An aspartate on one strand of the target, the epsilon subunit of the F0F1 ATP synthase from Metamycoplasma, meets the starting antibody Fv through both a salt bridge and hydrogen bonds. The site around it mixes charged and hydrophobic side chains on strands and loops. All structures and outcomes here reflect how a prediction model sees the interface, and none comes from an experiment.

Target sequence: MAKLFNITINTPDGLYLDEDIQIATFKTSQGYKGIMANATEFTAAIIPSKLILKYGDNTEKIYYVGTGIIHFKDNYMSIIINEISLTPLQKIKFEENEEAKKYSIIEQFSIKRNLIK

Starting Fv: VH: EVQLLESGGGVVQPGGSLRLSCAASGFTVSLFDMNWVRQAPGRGLEWVSAIDGDDGSTYYADSVKGRFTISRDNSKNTLYLQMNSLRAEDTAVYYCAKERRVDPGDKYRRHLQYWGQGTLVTVSS VL: DIVMTQSPLSLPVTPGEPASISCRSSQSLLNSNGNNLLDWYLQKPGQSPQLLIYLASLLKSGVPDRFSGSGSGTDFTLKISRVEAEDVGVYYCMQNLQNTFTFGQGTRLEIK

Predicted complex (target, then binder):
């Protein structure tokens, strides 16, 4: 039986998604990562890419996301992003190179400090 | 944080009208399916009405169809239930409830995620 | 309309013992994707209802593992392997197969 964890996704327009899921797959400067229940705490920057959510019934949903930050702790995943859609984000293209990595690190630091306070 | 706050309940005579409000915070009400559910004193839950977050289609239980109207005001982020031709059996605590996000083709995972505290409607002469 | 029938309507239990609640629907809740569209809600004394189980068997995150749901088609069961004092309240099943939802009558779980 797959173990579930909670995910929330917030945008500037407020709460976008609040779901129980089996696996979240997202892209960082180090490539795609998949997170399941009972993973250890982490914080990471998300770069423009697919966000793939696998639900408890094994169906998958693909979202297209901009930039943001993801935090996971105690089976709770919190995502804050500037943009999310069910269709590809044609307006924003980021290079998946050292420049994107640098910007993601700076954004992550700024967001983390604001959230922790 | 998602919060739902119902208001507008009170005492009304049979045949009267009331409008219930559900002020939402922490999410945009027009992006989610929203519901009214009622509970008569000492009784079980009864679903009353829903409004689709995608296309605004409305649905009603047979017991209220033609008398109640669900609506929303996006500028106030508020859900409404207009109740006309009230009857004694409409006496209940009325809850508003939020469903998960509405996505095309994703209707099979519907459930009532967040509930308000309720507002009491009493219909008596 | 889909009619939901729960049994028992009242369920006194001794703390630490198992509990089982039945829910029957007047028609199959199995959708075209092979999912059973059946929720379980708990209303604790003085509180609004809260979701426990969805798709008949999936526990809402944060719900203790002592809760389980099973069944398919028309017959569904909620089980508590070891009842605790915090579990008291009224349990409702709800069908969400159609655009209109219906609840069972509720099962009041009480500590003996």

Binder residues are marked HC (heavy chain) or LC (light chain), and unmarked residues belong to the target. Numbering is sequential along each chain. The starting Fv is the current lead until a mutant outranks it.

## Mutant 1

HC Gly26→His/HC Arg101→Tyr alters CDR-H1 and CDR-H3. The glycine forms a backbone hydrogen bond with Leu15, while the arginine bonds to the Tyr16 backbone and lies against Tyr16 and Leu17. Computed binding goes down sharply. The mutant cannot be placed reliably on the target, and the effects of the swaps cannot be separated.

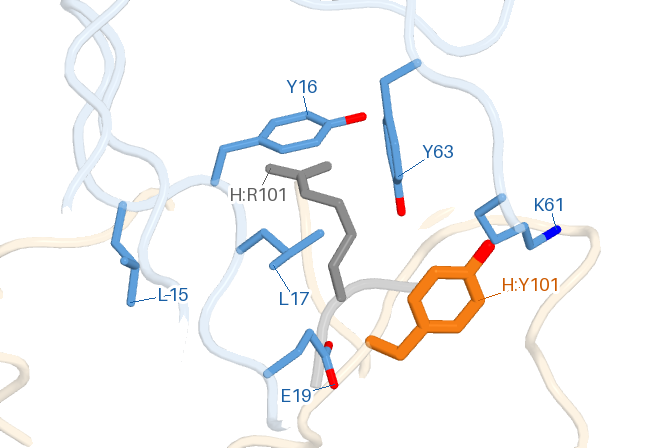
HC Arg101→Tyr is shown near Tyr16, Leu17 and Glu19, with the old side chain gray, the new one orange and target residues blue. Each close-up shows one of several predicted models, with close polar atoms joined by dashes; some don't hold up in repeat predictions, and the text doesn't count them.

## Mutant 2

HC Arg109→Ser/HC Tyr114→Trp replaces a CDR-H3 arginine that rests on Tyr55 and hydrogen-bonds to Thr59, along with a tyrosine that touches and bonds to Asp18. The pair ranks far lower, with no dependable binding geometry. Serine is probably too short to make the arginine's contacts, though the bulky tryptophan could also be responsible.

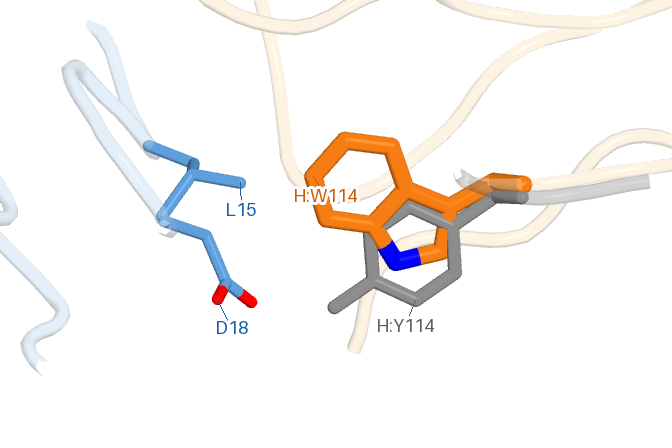
HC Tyr114→Trp is shown with Leu15 and Asp18.

## Mutant 3

LC Ser57→Ile changes a CDR-L2 residue that has no lasting contact with the target. Computed binding is essentially unchanged, and the swap is not kept. The isoleucine only grazes Met1, apparently too lightly to matter.

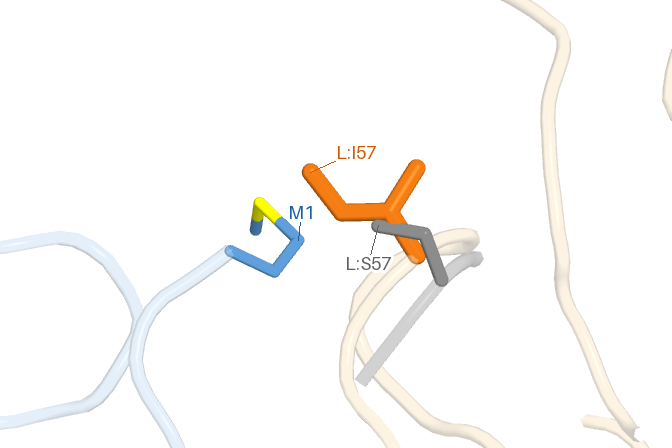
LC Ser57→Ile appears beside Met1.

## Mutant 4

HC Arg101→Tyr/LC Leu58→Arg exchanges the arginine on Tyr16 and Leu17 and a CDR-L2 leucine that sits against Gly56. The combination is predicted to impair binding severely, and no reliable complex emerges. Because mutant 1 shares the tyrosine swap, loss of the arginine's bond to the Tyr16 backbone is a plausible common cause, although neither mutant isolates it.

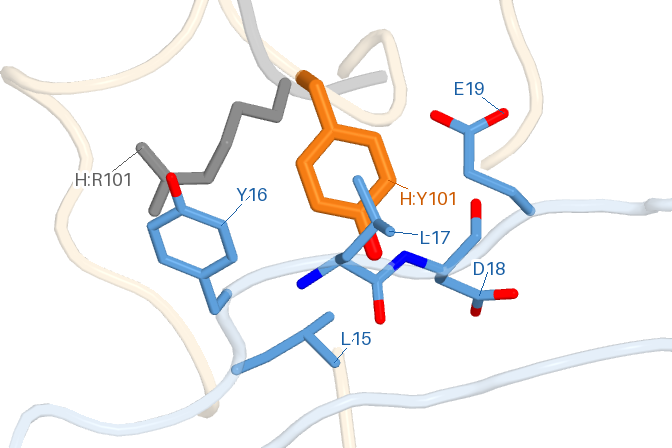
HC Arg101→Tyr is overlaid on the earlier design's pose, alongside Leu15 through Glu19.

## Mutant 5

LC Lys60→Ile replaces the CDR-L2 lysine that lies against Asp20 and forms a salt bridge with it. This mutant ranks far below the current lead. Its placement is uncertain, but isoleucine cannot pair with a carboxylate, which suggests that the salt bridge is an important anchor.

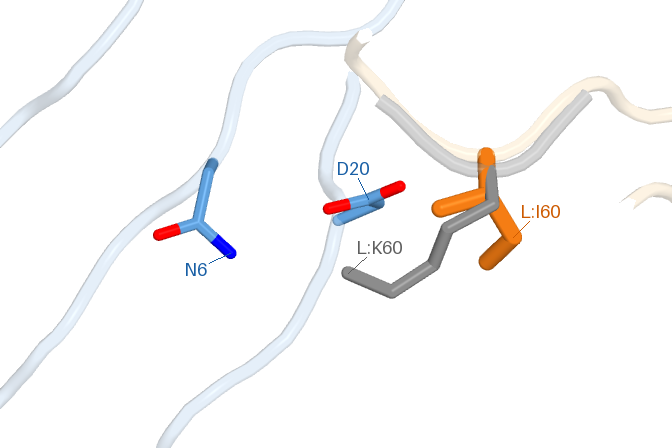
LC Lys60→Ile is drawn with Asn6 and Asp20.

## Mutant 6

In HC Phe32→Tyr/HC Asp103→Glu, the original CDR-H1 phenylalanine contacts Tyr16, and the CDR-H3 aspartate touches Lys61 and Leu86 while bonding to Tyr63. Computed binding goes down. The glutamate retains Tyr63 and Leu86 but loses Lys61, the tyrosine only skims Leu15 through Leu17, and HC Arg101 leaves Leu17. Either larger side chain may disturb a close fit.

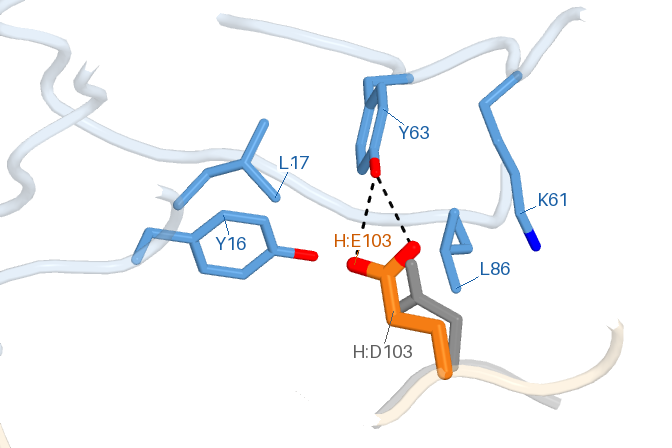
HC Asp103→Glu is shown among Lys61, Tyr63 and Leu86.

## Mutant 7

HC Phe27→Leu removes a CDR-H1 ring that rests against Leu15. The swap is predicted to impair binding. With no trustworthy pose, contacts cannot explain the result, though leucine may cover Leu15 less well than the broad aromatic ring.

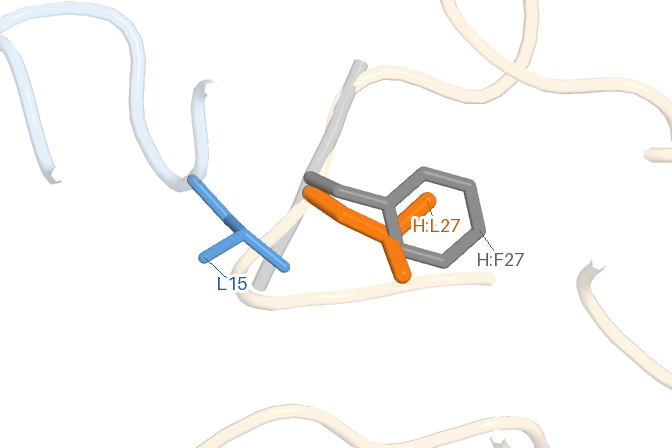
HC Phe27→Leu appears next to Leu15.

## Mutant 8

HC Tyr108→Asn/LC Lys60→Arg changes a CDR-H3 tyrosine bonded to Thr59 and the lysine paired with Asp20. The mutant ranks lower. The asparagine merely brushes Asp57 and the arginine hardly engages Asp20, although HC Asp106 gains contact with Lys61. Positive charge alone seems insufficient to preserve the salt bridge, but the missing tyrosine may also contribute.

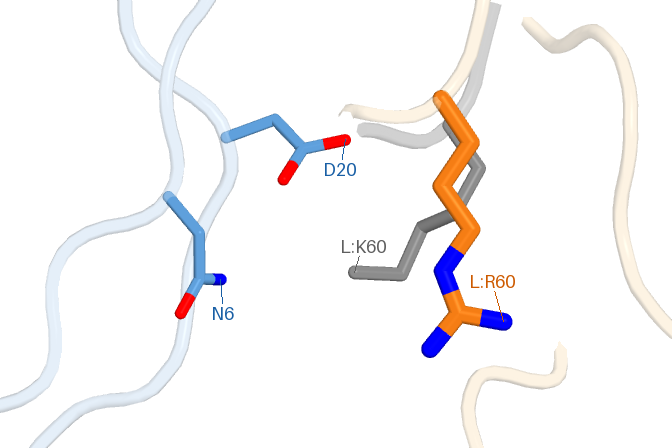
LC Lys60→Arg is shown with Asn6 and Asp20.

## Mutant 9

HC Asp103→Thr puts a small neutral residue in place of the aspartate that contacts Lys61, Tyr63 and Leu86. Computed binding goes up, and this mutant becomes the current lead. The threonine gives up the Tyr63 bond, hydrogen-bonds to Lys61 and stays against Leu86. The HC Pro104 backbone also bonds to Lys61, and HC Tyr108 settles against Asp57. Threonine's hydroxyl and methyl groups probably suit a spot flanked by a polar and a hydrophobic neighbor.

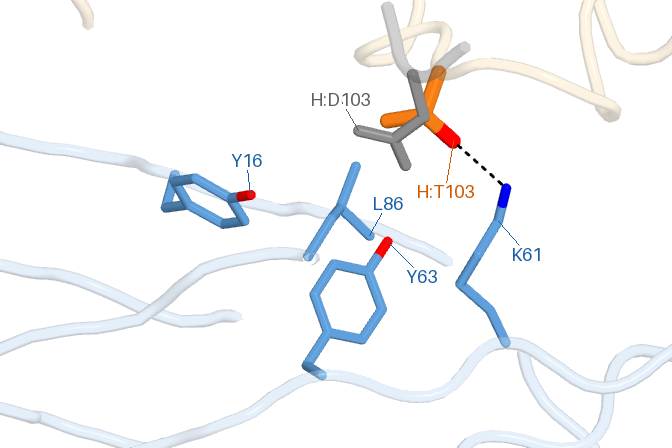
HC Asp103→Thr is drawn with Tyr16, Lys61, Tyr63 and Leu86.

## Mutant 10

HC Thr103→Ile/HC Tyr108→Phe removes the hydroxyls from side chains that now bond to Lys61 and Asp57, respectively. It ranks lower than the current lead. Both replacements make only faint contact, and the HC Pro104 bond to Lys61 disappears, while LC Asn35 gains one to Asp57. The lost polar contacts likely explain the decline, though each swap's share is unknown.

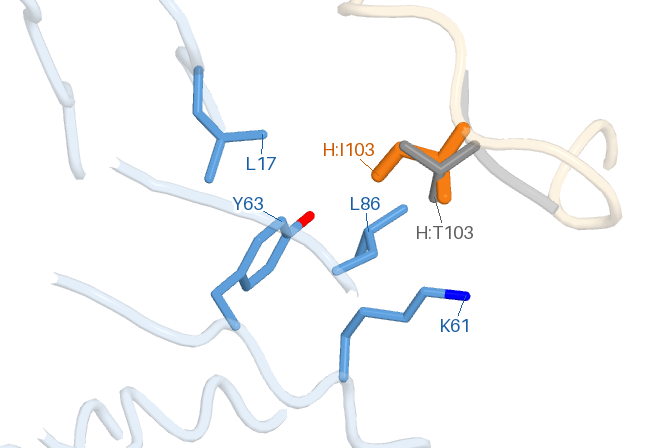
HC Thr103→Ile is shown near Lys61, Tyr63 and Leu86.

## Mutant 11

LC Ser61→Leu replaces a CDR-L2 serine that nestles against Phe5 and Asn6 and bonds to Asp20 through both backbone and side chain. Computed binding goes down steeply. Leucine keeps the backbone bond and extends the packing to Tyr76, but the side-chain bond is gone. Elsewhere, HC Tyr108 loses its packing against Asp57, and HC Thr28 bonds to the Asp13 backbone. Added hydrophobic contact appears to be a poor substitute for a small hydroxyl donor beside Asp20.

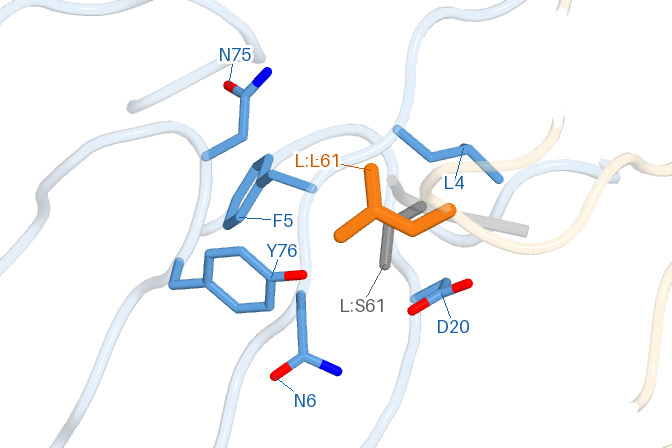
LC Ser61→Leu appears among Phe5, Asn6, Asp20 and Tyr76.

## Mutant 12

HC Gly26→Pro/LC Ser57→Ile alters residues that, in the current lead, only graze Leu15 and Met1, respectively. The pair is predicted to improve binding, and both swaps are carried forward. The proline makes the backbone bond with Leu15 seen in the starting Fv, and the isoleucine lies against Met1. Proline may stiffen CDR-H1 in a suitable shape. The isoleucine alone is neutral in mutant 3, but its firmer contact here could contribute.

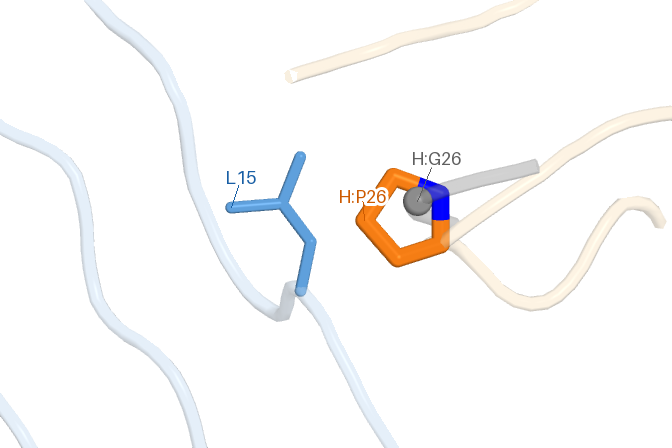
HC Gly26→Pro is shown beside Leu15.

## Mutant 13

HC Pro26→Trp/HC Thr28→Ile replaces the proline bonded to Leu15 and a CDR-H1 threonine in light contact with Asp13. The result ranks far lower. The backbone bond is lost as the tryptophan skims Leu15, Arg113 and Ile116, and LC Ile57 leaves Met1. The new isoleucine meets Ile116 and HC Phe32 reaches Leu15, but these gains apparently cannot offset a disturbed backbone pairing.

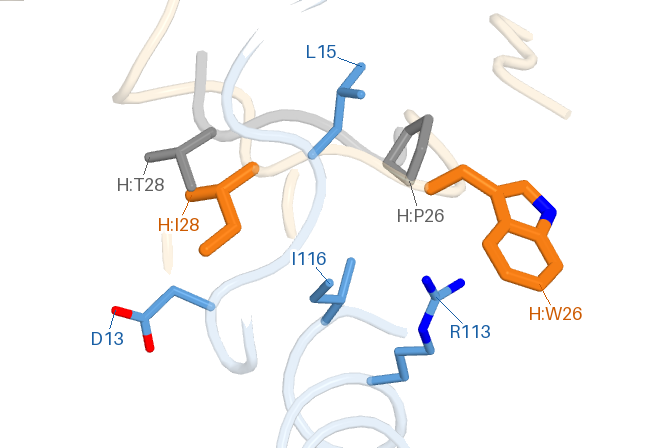
HC Pro26→Trp/HC Thr28→Ile is drawn with Asp13, Leu15, Arg113 and Ile116.

## Mutant 14

HC Thr103→Tyr introduces an aromatic ring where threonine bonds to Lys61 and touches Leu86. This swap is predicted to impair binding. Leu86 contact survives, but neither the tyrosine nor HC Pro104 bonds to Lys61, which instead forms a salt bridge with HC Asp106. HC Arg101 also loses Leu17, suggesting that the ring is too large for the loop to seat as before.

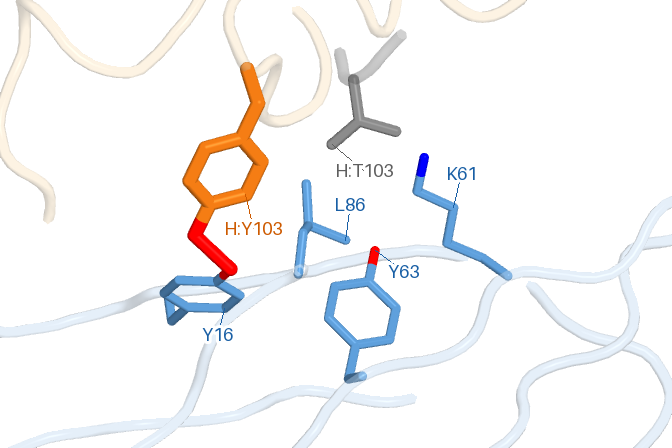
HC Thr103→Tyr is shown with Tyr16, Lys61, Tyr63 and Leu86.

## Mutant 15

HC Tyr114→Ser/LC Tyr54→Phe changes the tyrosine that touches and bonds to Asp18, together with a framework tyrosine that brushes Leu4 and Asp20. Computed binding goes up, making this the current lead. The serine has no persistent target contact, whereas the phenylalanine sits firmly against Leu4 and Asp20, and LC Asn35 bonds to Asp57. Losing the hydroxyl may let the LC ring fit more closely, although neither swap is tested alone.

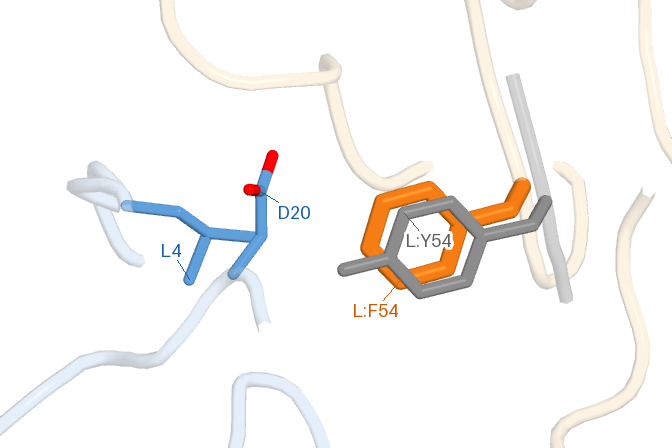
LC Tyr54→Phe appears with Leu4 and Asp20.

## The resulting design

Mutant 15 is the best design overall and ranks far higher than the start, with a confidently predicted interface. It carries HC Gly26→Pro/HC Asp103→Thr/HC Tyr114→Ser/LC Tyr54→Phe/LC Ser57→Ile.

Final Fv: VH: EVQLLESGGGVVQPGGSLRLSCAASPFTVSLFDMNWVRQAPGRGLEWVSAIDGDDGSTYYADSVKGRFTISRDNSKNTLYLQMNSLRAEDTAVYYCAKERRVTPGDKYRRHLQSWGQGTLVTVSS VL: DIVMTQSPLSLPVTPGEPASISCRSSQSLLNSNGNNLLDWYLQKPGQSPQLLIFLAILLKSGVPDRFSGSGSGTDFTLKISRVEAEDVGVYYCMQNLQNTFTFGQGTRLEIK

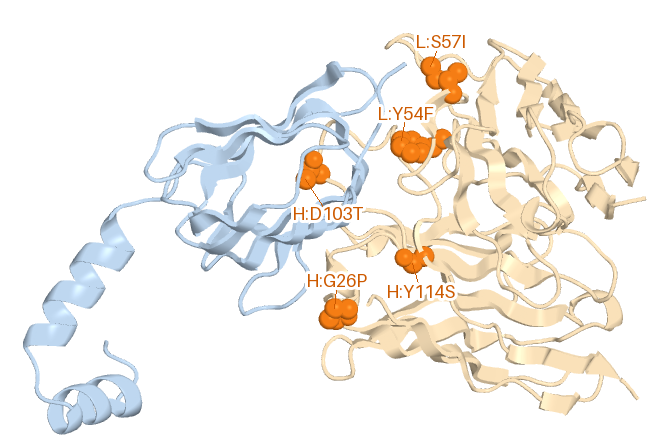
The whole final complex is shown with the target pale blue, the binder pale orange and side chains that differ from the start as orange spheres.

## What the target wants

The predictions favor precise polar partners for Asp20: a salt bridge from LC Lys60 and hydrogen bonds from LC Ser61. A hydrophobic swap at either position sharply lowers computed binding. Nonpolar side chains fit nearby, with LC Phe54 against Leu4, LC Ile57 against Met1 and LC Leu58 against Gly56.

Along Leu15 through Glu19, the favored design pairs backbones through HC Pro26, covers Leu15 with the aromatic HC Phe27, and keeps HC Arg101 on Tyr16 and Leu17. The Asp18 contact of HC Tyr114 appears dispensable, at least alongside LC Phe54. Salt bridges from HC Arg100 to Glu19 and LC Asp65 to Lys3 persist but are untested.

Between Lys61 and Leu86, the small, neutral, hydrogen-bonding HC Thr103 fares best, while HC Tyr108 and HC Arg109 supply polar partners for Asp57. The predictions argue against bulky residues at HC positions 26 and 103 and against removing these CDR-H3 polar groups, though much of that evidence comes from paired swaps.